# Substitutions in a minibinder against Aeromonas structural protein P5

The target is structural protein P5 from Aeromonas.

Target sequence: MAKLFCELRGLRNNNPGNIDYHASNPWNGLDSAKPSDGRFCRFISPEYGIRAMARVLRNYTKRDGLPGVGGPGIDTVQEVINRWAPPSENVTSAYVAQVAKALGVNPDIPINIADRTTLATLIAAIIRHENGLQPYSVELILRGIDMA

Starting binder sequence: MTQKEKDEAIERKAIEAFLPFLAGAIEYRKRKGLSPKEVEAYARLYISVFQSQLELMREFFEARRAQ

Every structure and outcome here is a computed prediction, and none comes from a measurement.

## Design 1: alanine 41 to glutamate

Ala41, in the binder's second helix, only grazes the target's Thr117 and Thr121. What happens with a longer, charged glutamate here?

Result: Predicted binding is far weaker, and the starting design remains the current lead. The calculation finds no reliable placement for the variant, perhaps because this spot has little room for a larger side chain.

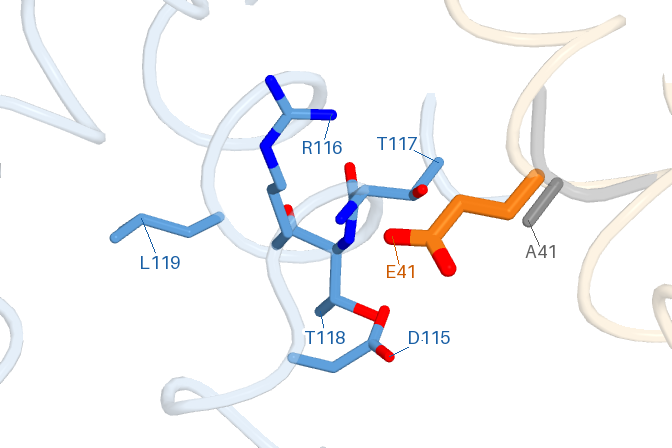
Alanine 41 to glutamate, overlaid on the earlier pose, with the old side chain gray, the new one orange and target residues, including Thr117, blue. Each close-up shows one of several predicted models, with close polar atoms joined by dashes; some don't hold up in repeat predictions, and the text doesn't count them.

## Design 2: valine 49 to leucine

Binder Val49, in the second helix, rests against the target's Ser137 and Val138. How does leucine, also hydrophobic but one carbon larger, compare?

Result: The calculation strongly disfavors it, so valine stays. No dependable complex emerges, which suggests a close fit that suits valine's short, branched shape.

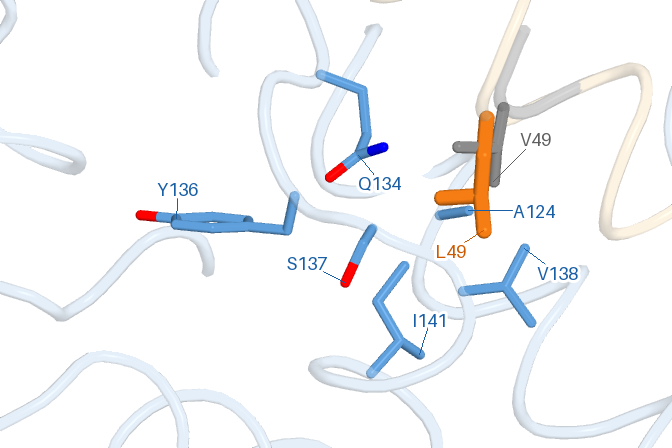
Valine 49 to leucine, overlaid on the earlier pose near target Ser137 and Val138.

## Design 3: phenylalanine 21 to tyrosine

Phe21, in the binder's first helix, makes no lasting contact with the target. Does adding a hydroxyl to its ring matter?

Result: This is a far better predicted binder, and it becomes the current lead. Tyr21 lies against target Glu139 and hydrogen-bonds to it. The hydroxyl probably explains the gain, since it can donate a bond to a carboxylate. Elsewhere, binder Tyr46 settles against Glu139, binder Ser52 bonds to target Arg128, and binder Arg29 comes near the similarly charged target Arg116.

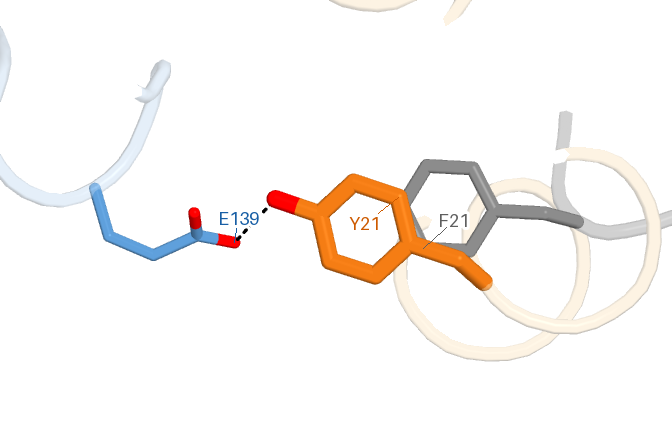
Phenylalanine 21 to tyrosine, with target Glu139.

## Design 4: tyrosine 42 to glutamine

From the second helix, binder Tyr42 hydrogen-bonds to target Arg116 and leans on Thr117. What is the effect of glutamine, which is polar but has no ring?

Result: Predicted binding is much weaker than for the current lead, which keeps Tyr42. The variant has no convincing bound arrangement. Glutamine can form hydrogen bonds, so what it lacks may be the ring's reach and packing surface.

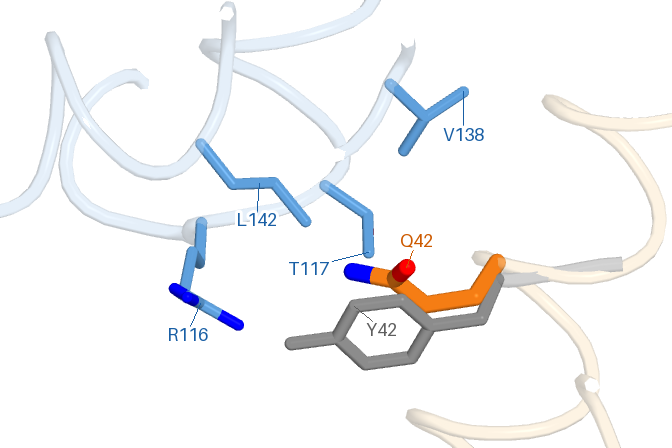
Tyrosine 42 to glutamine, overlaid on the earlier pose near target Arg116 and Thr117.

## Design 5: tyrosine 46 to leucine and glutamine 53 to leucine

Both positions lie in the binder's second helix. Tyr46 contacts target Val138 and Glu139, hydrogen-bonding to the latter, while Gln53 bonds to the backbone of target Tyr136. How do two leucines fare?

Result: The pair is heavily disfavored by the calculation, and neither is kept. The binder cannot be placed with confidence. Leucine side chains form no hydrogen bonds, a plausible cause, though this design cannot separate the two substitutions.

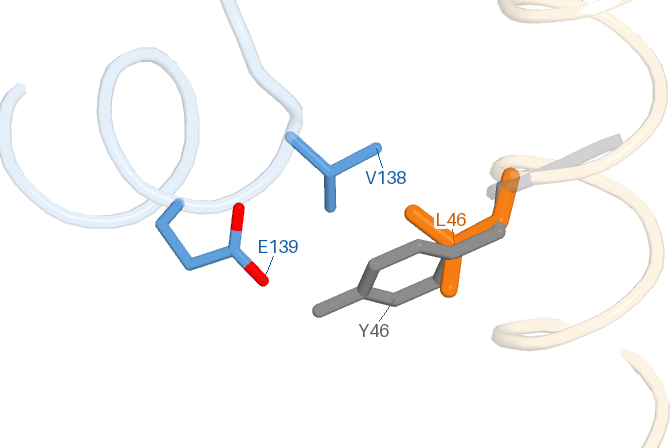
Tyrosine 46 to leucine, overlaid on the earlier pose near target Val138 and Glu139.

## Design 6: serine 52 to leucine

Binder Ser52, in the second helix, hydrogen-bonds to target Arg128. What comes of trading its hydroxyl for a larger, nonpolar side chain?

Result: Predicted binding is stronger, and Leu52 joins the current lead. It nestles against target Ala124 and Arg128. Binder Leu45 also gains contact with target Thr117 and Leu142, and binder Ser48 bonds to the backbone of target Ala102. The added packing seems to outweigh losing both the serine's bond and a salt bridge from binder Glu55 to Arg128.

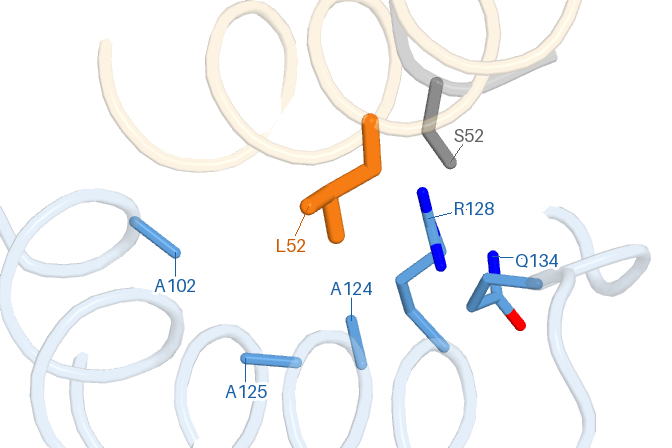
Serine 52 to leucine, with target Ala102, Ala124, Ala125 and Arg128.

## Design 7: leucine 45 to asparagine

In the second helix, binder Leu45 sits among the target's Thr117, Ala120, Thr121, Val138 and Leu142. How does this patch respond to asparagine, similar in size but polar?

Result: The variant is a far poorer predicted binder, so Leu45 remains. No trustworthy pose is found. An amide would probably give up water here without finding enough hydrogen-bond partners in return.

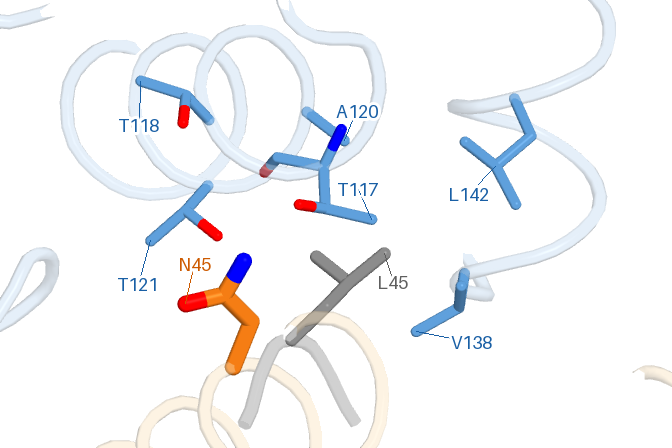
Leucine 45 to asparagine, overlaid on the earlier pose near target Ala120, Thr121, Val138 and Leu142.

## Design 8: serine 48 to glutamine

Binder Ser48, in the second helix, hydrogen-bonds to the backbone of target Ala102. Does a longer polar side chain make a difference?

Result: Predicted binding is about the same, and the current lead keeps serine. Gln48 bonds to the target backbone at Ala102 and Leu103, and both touches and bonds to Thr121, while binder Ala41 loses its packing against target Thr117. The extra bonds may only repay the cost of ordering a flexible side chain.

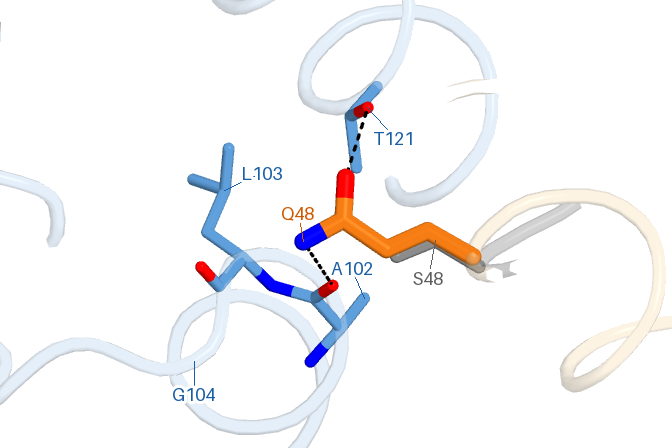
Serine 48 to glutamine, with target Ala102, Leu103 and Thr121.

## Design 9: alanine 41 to histidine

In the current lead, binder Ala41 rests against target Thr117. What does a histidine ring do in place of its methyl group?

Result: Predicted binding is far weaker, and alanine is retained. Despite its size, His41 only brushes Thr117. Taken with the glutamate variant, this suggests that the position needs a small residue.

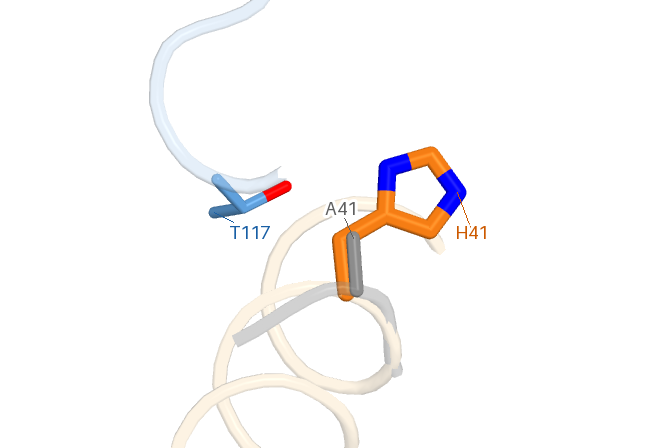
Alanine 41 to histidine, with target Thr117.

## Design 10: arginine 29 to tyrosine and leucine 56 to alanine

Arg29, in the binder's first helix, holds a positive charge near target Arg116. Leu56, in its second helix, contacts target Leu133. What follows from removing the charge and shortening the leucine together?

Result: The calculation favors this design, and both substitutions enter the current lead. Tyr29 makes only glancing contact with target Arg116 and Leu142, while Ala56 fits against target Arg128 and Leu133. Less repulsion, a closer approach of the helix, or both could be responsible, as neither substitution is tested alone.

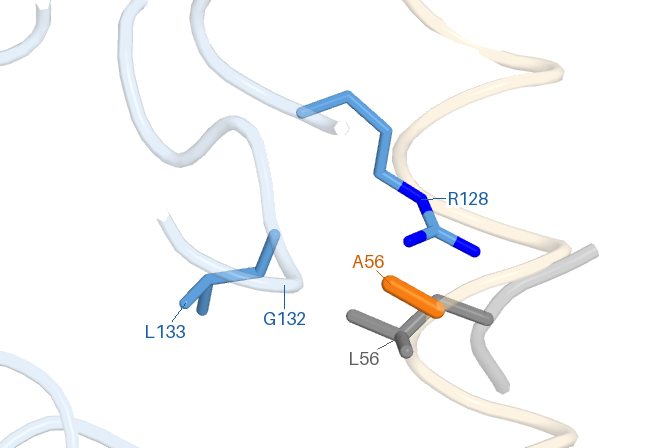
Leucine 56 to alanine, with target Arg128, Gly132 and Leu133.

## Design 11: tyrosine 46 to leucine and serine 48 to arginine

Binder Tyr46 lies against target Val138 and Glu139 and bonds to the glutamate, while binder Ser48 bonds to the backbone of target Ala102. How do leucine and arginine perform in their places?

Result: This is a much poorer predicted binder, and the current lead stands. Leu46 keeps Val138 but loses Glu139. Arg48 touches Ala102 and bonds to the target backbone there and at Lys101.

Elsewhere, binder Tyr42 loses its packing with target Thr117, as does binder Leu52 with target Ala124 and Ala125. Binder Gln53 gains packing with target Gln134, and binder Glu55 regains its salt bridge to target Arg128. Losing the tyrosine's hold on Glu139 may be the main cost, but this pair alone cannot show that.

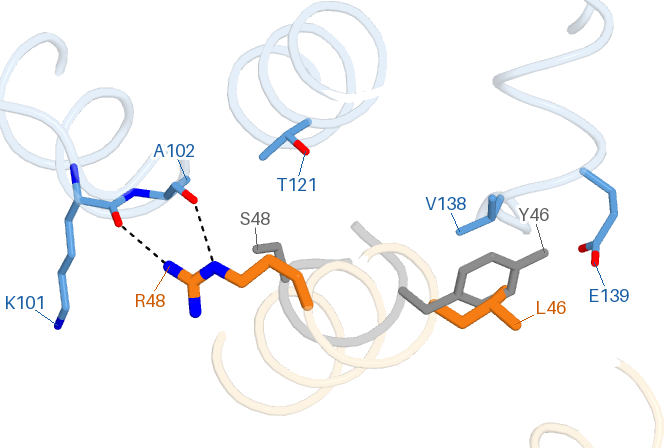
Tyrosine 46 to leucine and serine 48 to arginine, with target Lys101, Ala102, Val138 and Glu139.

## Design 12: serine 48 to arginine

Binder Ser48 still bonds to the backbone of target Ala102. What does arginine do here on its own?

Result: Predicted binding is essentially unchanged, so serine stays. Arg48 preserves the backbone bond and touches target Thr121, while binder Leu52 loses contact with target Ala125. Because arginine alone is tolerated, the large loss in design 11 most likely comes from replacing Tyr46.

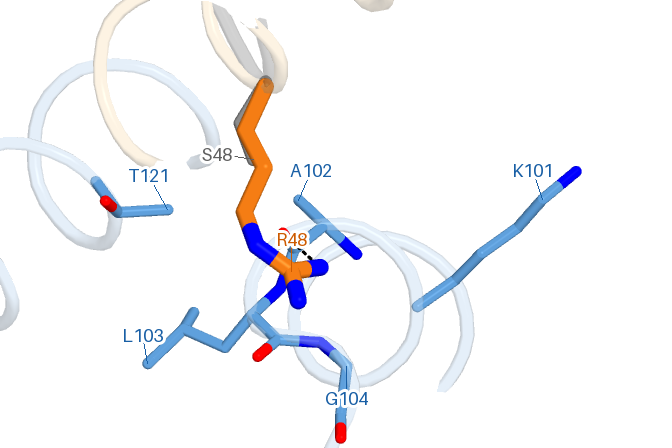
Serine 48 to arginine, with target Ala102 and Thr121.

## Design 13: lysine 37 to glutamate

Lys37, early in the binder's second helix, has no consistent partner on the target. Does reversing its charge have an effect?

Result: The calculation has no clear preference, and lysine is kept. Glu37 has no consistent partner either, so the charge is probably too far from the target to matter.

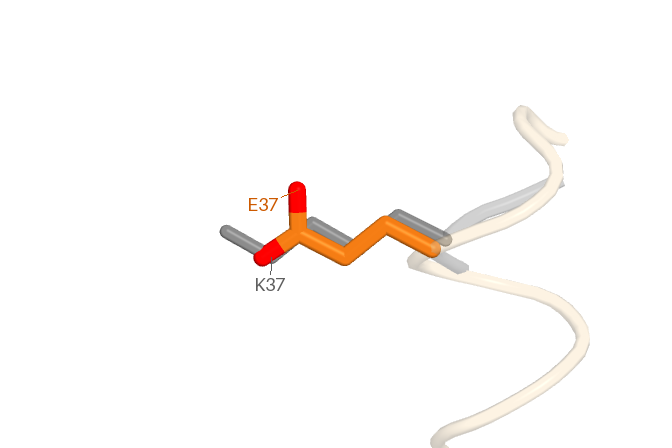
Lysine 37 to glutamate, with no target residue near enough to draw.

## Design 14: arginine 44 to lysine

Binder Arg44, also in the second helix, forms no persistent target contact. How does lysine, another positive residue, compare?

Result: Predicted binding stays about level, leaving the current lead as it is. Lys44 does not engage the target steadily, so the exchange presumably leaves the interface undisturbed.

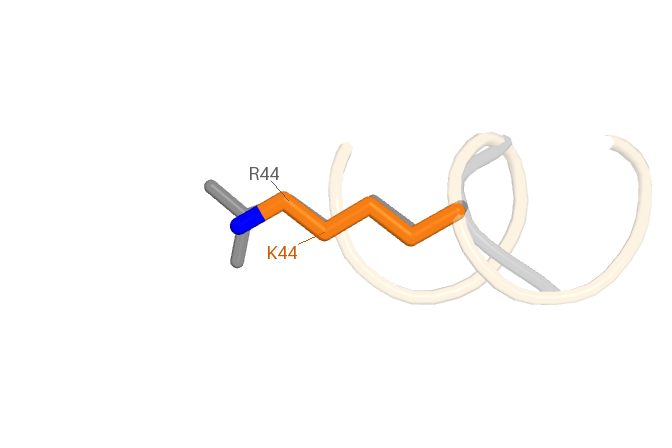
Arginine 44 to lysine, with no target residue close enough to show.

## Design 15: glutamine 53 to threonine

Binder Gln53 hydrogen-bonds to the backbone of a target loop at Gln134 and Tyr136. What happens with the shorter threonine?

Result: The two are comparable predicted binders, and glutamine remains. Thr53 holds the bond to Gln134 but not to Tyr136, suggesting that the latter adds little.

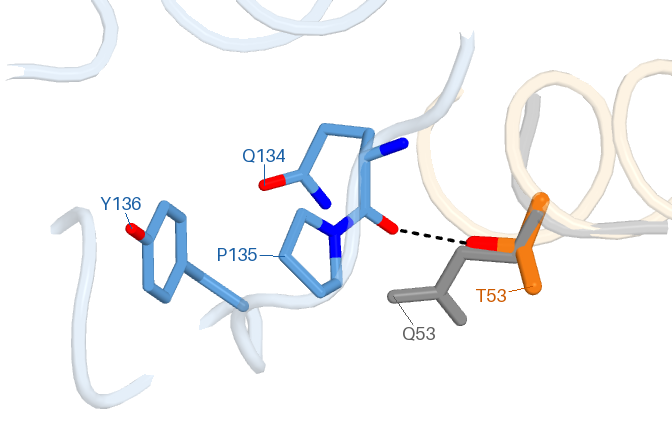
Glutamine 53 to threonine, with target Gln134, Pro135 and Tyr136.

## Design 16: tyrosine 46 to isoleucine and serine 48 to glutamate

Binder Tyr46 meets target Val138 and bonds to Glu139, and binder Ser48 bonds to the backbone of target Ala102. How does a branched hydrophobic residue at 46 combine with an acid at 48?

Result: The calculation strongly disfavors the combination, and neither substitution is carried forward. No well-defined complex is predicted. The loss fits the other designs lacking Tyr46, although glutamate, which cannot donate a hydrogen bond to a backbone carbonyl when charged, may contribute.

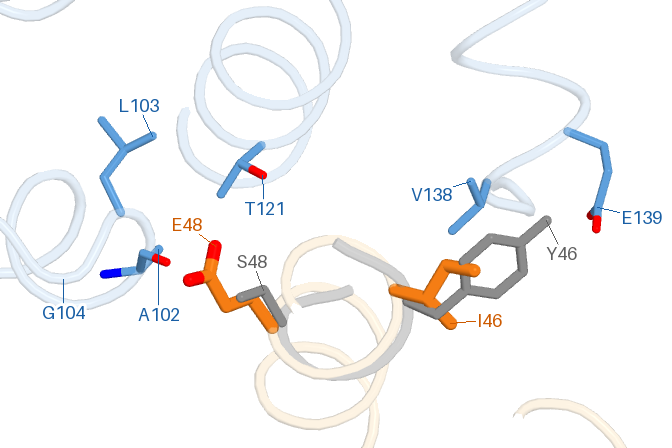
Tyrosine 46 to isoleucine and serine 48 to glutamate, overlaid on the earlier pose near target Ala102, Val138 and Glu139.

## The final design

Design 10 is the best overall, with far stronger predicted binding than the start. It carries phenylalanine 21 to tyrosine, arginine 29 to tyrosine, serine 52 to leucine and leucine 56 to alanine.

Final sequence: MTQKEKDEAIERKAIEAFLPYLAGAIEYYKRKGLSPKEVEAYARLYISVFQLQLEAMREFFEARRAQ

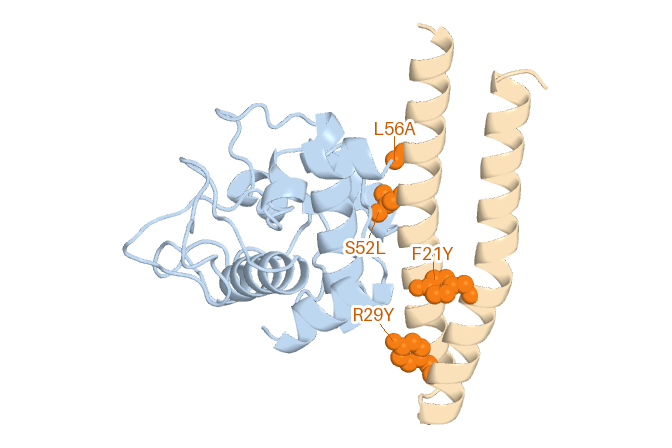
The whole final complex, with the target pale blue, the binder pale orange and side chains that differ from the start as orange spheres.

## What this target wants from a binder

The predictions favor a closely fitted hydrophobic face on the binder's second helix. Leu45 covers the target patch around Ala120, Val138 and Leu142, Val49 meets target Val138, and Leu52 lies against target Ala102, Ala124, Ala125 and Arg128.

Around this face, they favor tyrosines that hydrogen-bond to charged target residues: binder Tyr21 and Tyr46 to Glu139, and binder Tyr42 to Arg116. The binder's uncharged Tyr29 and small Ala56 are favored as a pair. Its Glu59 forms a modelled salt bridge with target Arg128, whose value is untested.

Binder positions 48 and 53 bond to the target backbone and allow some choice: serine, glutamine or arginine at 48, and glutamine or threonine at 53. The substitutions tried at 37 and 44 matter little. The predictions argue against larger residues at 41 or 49, a polar residue at 45, and giving up the tyrosine at 42 or, most likely, at 46.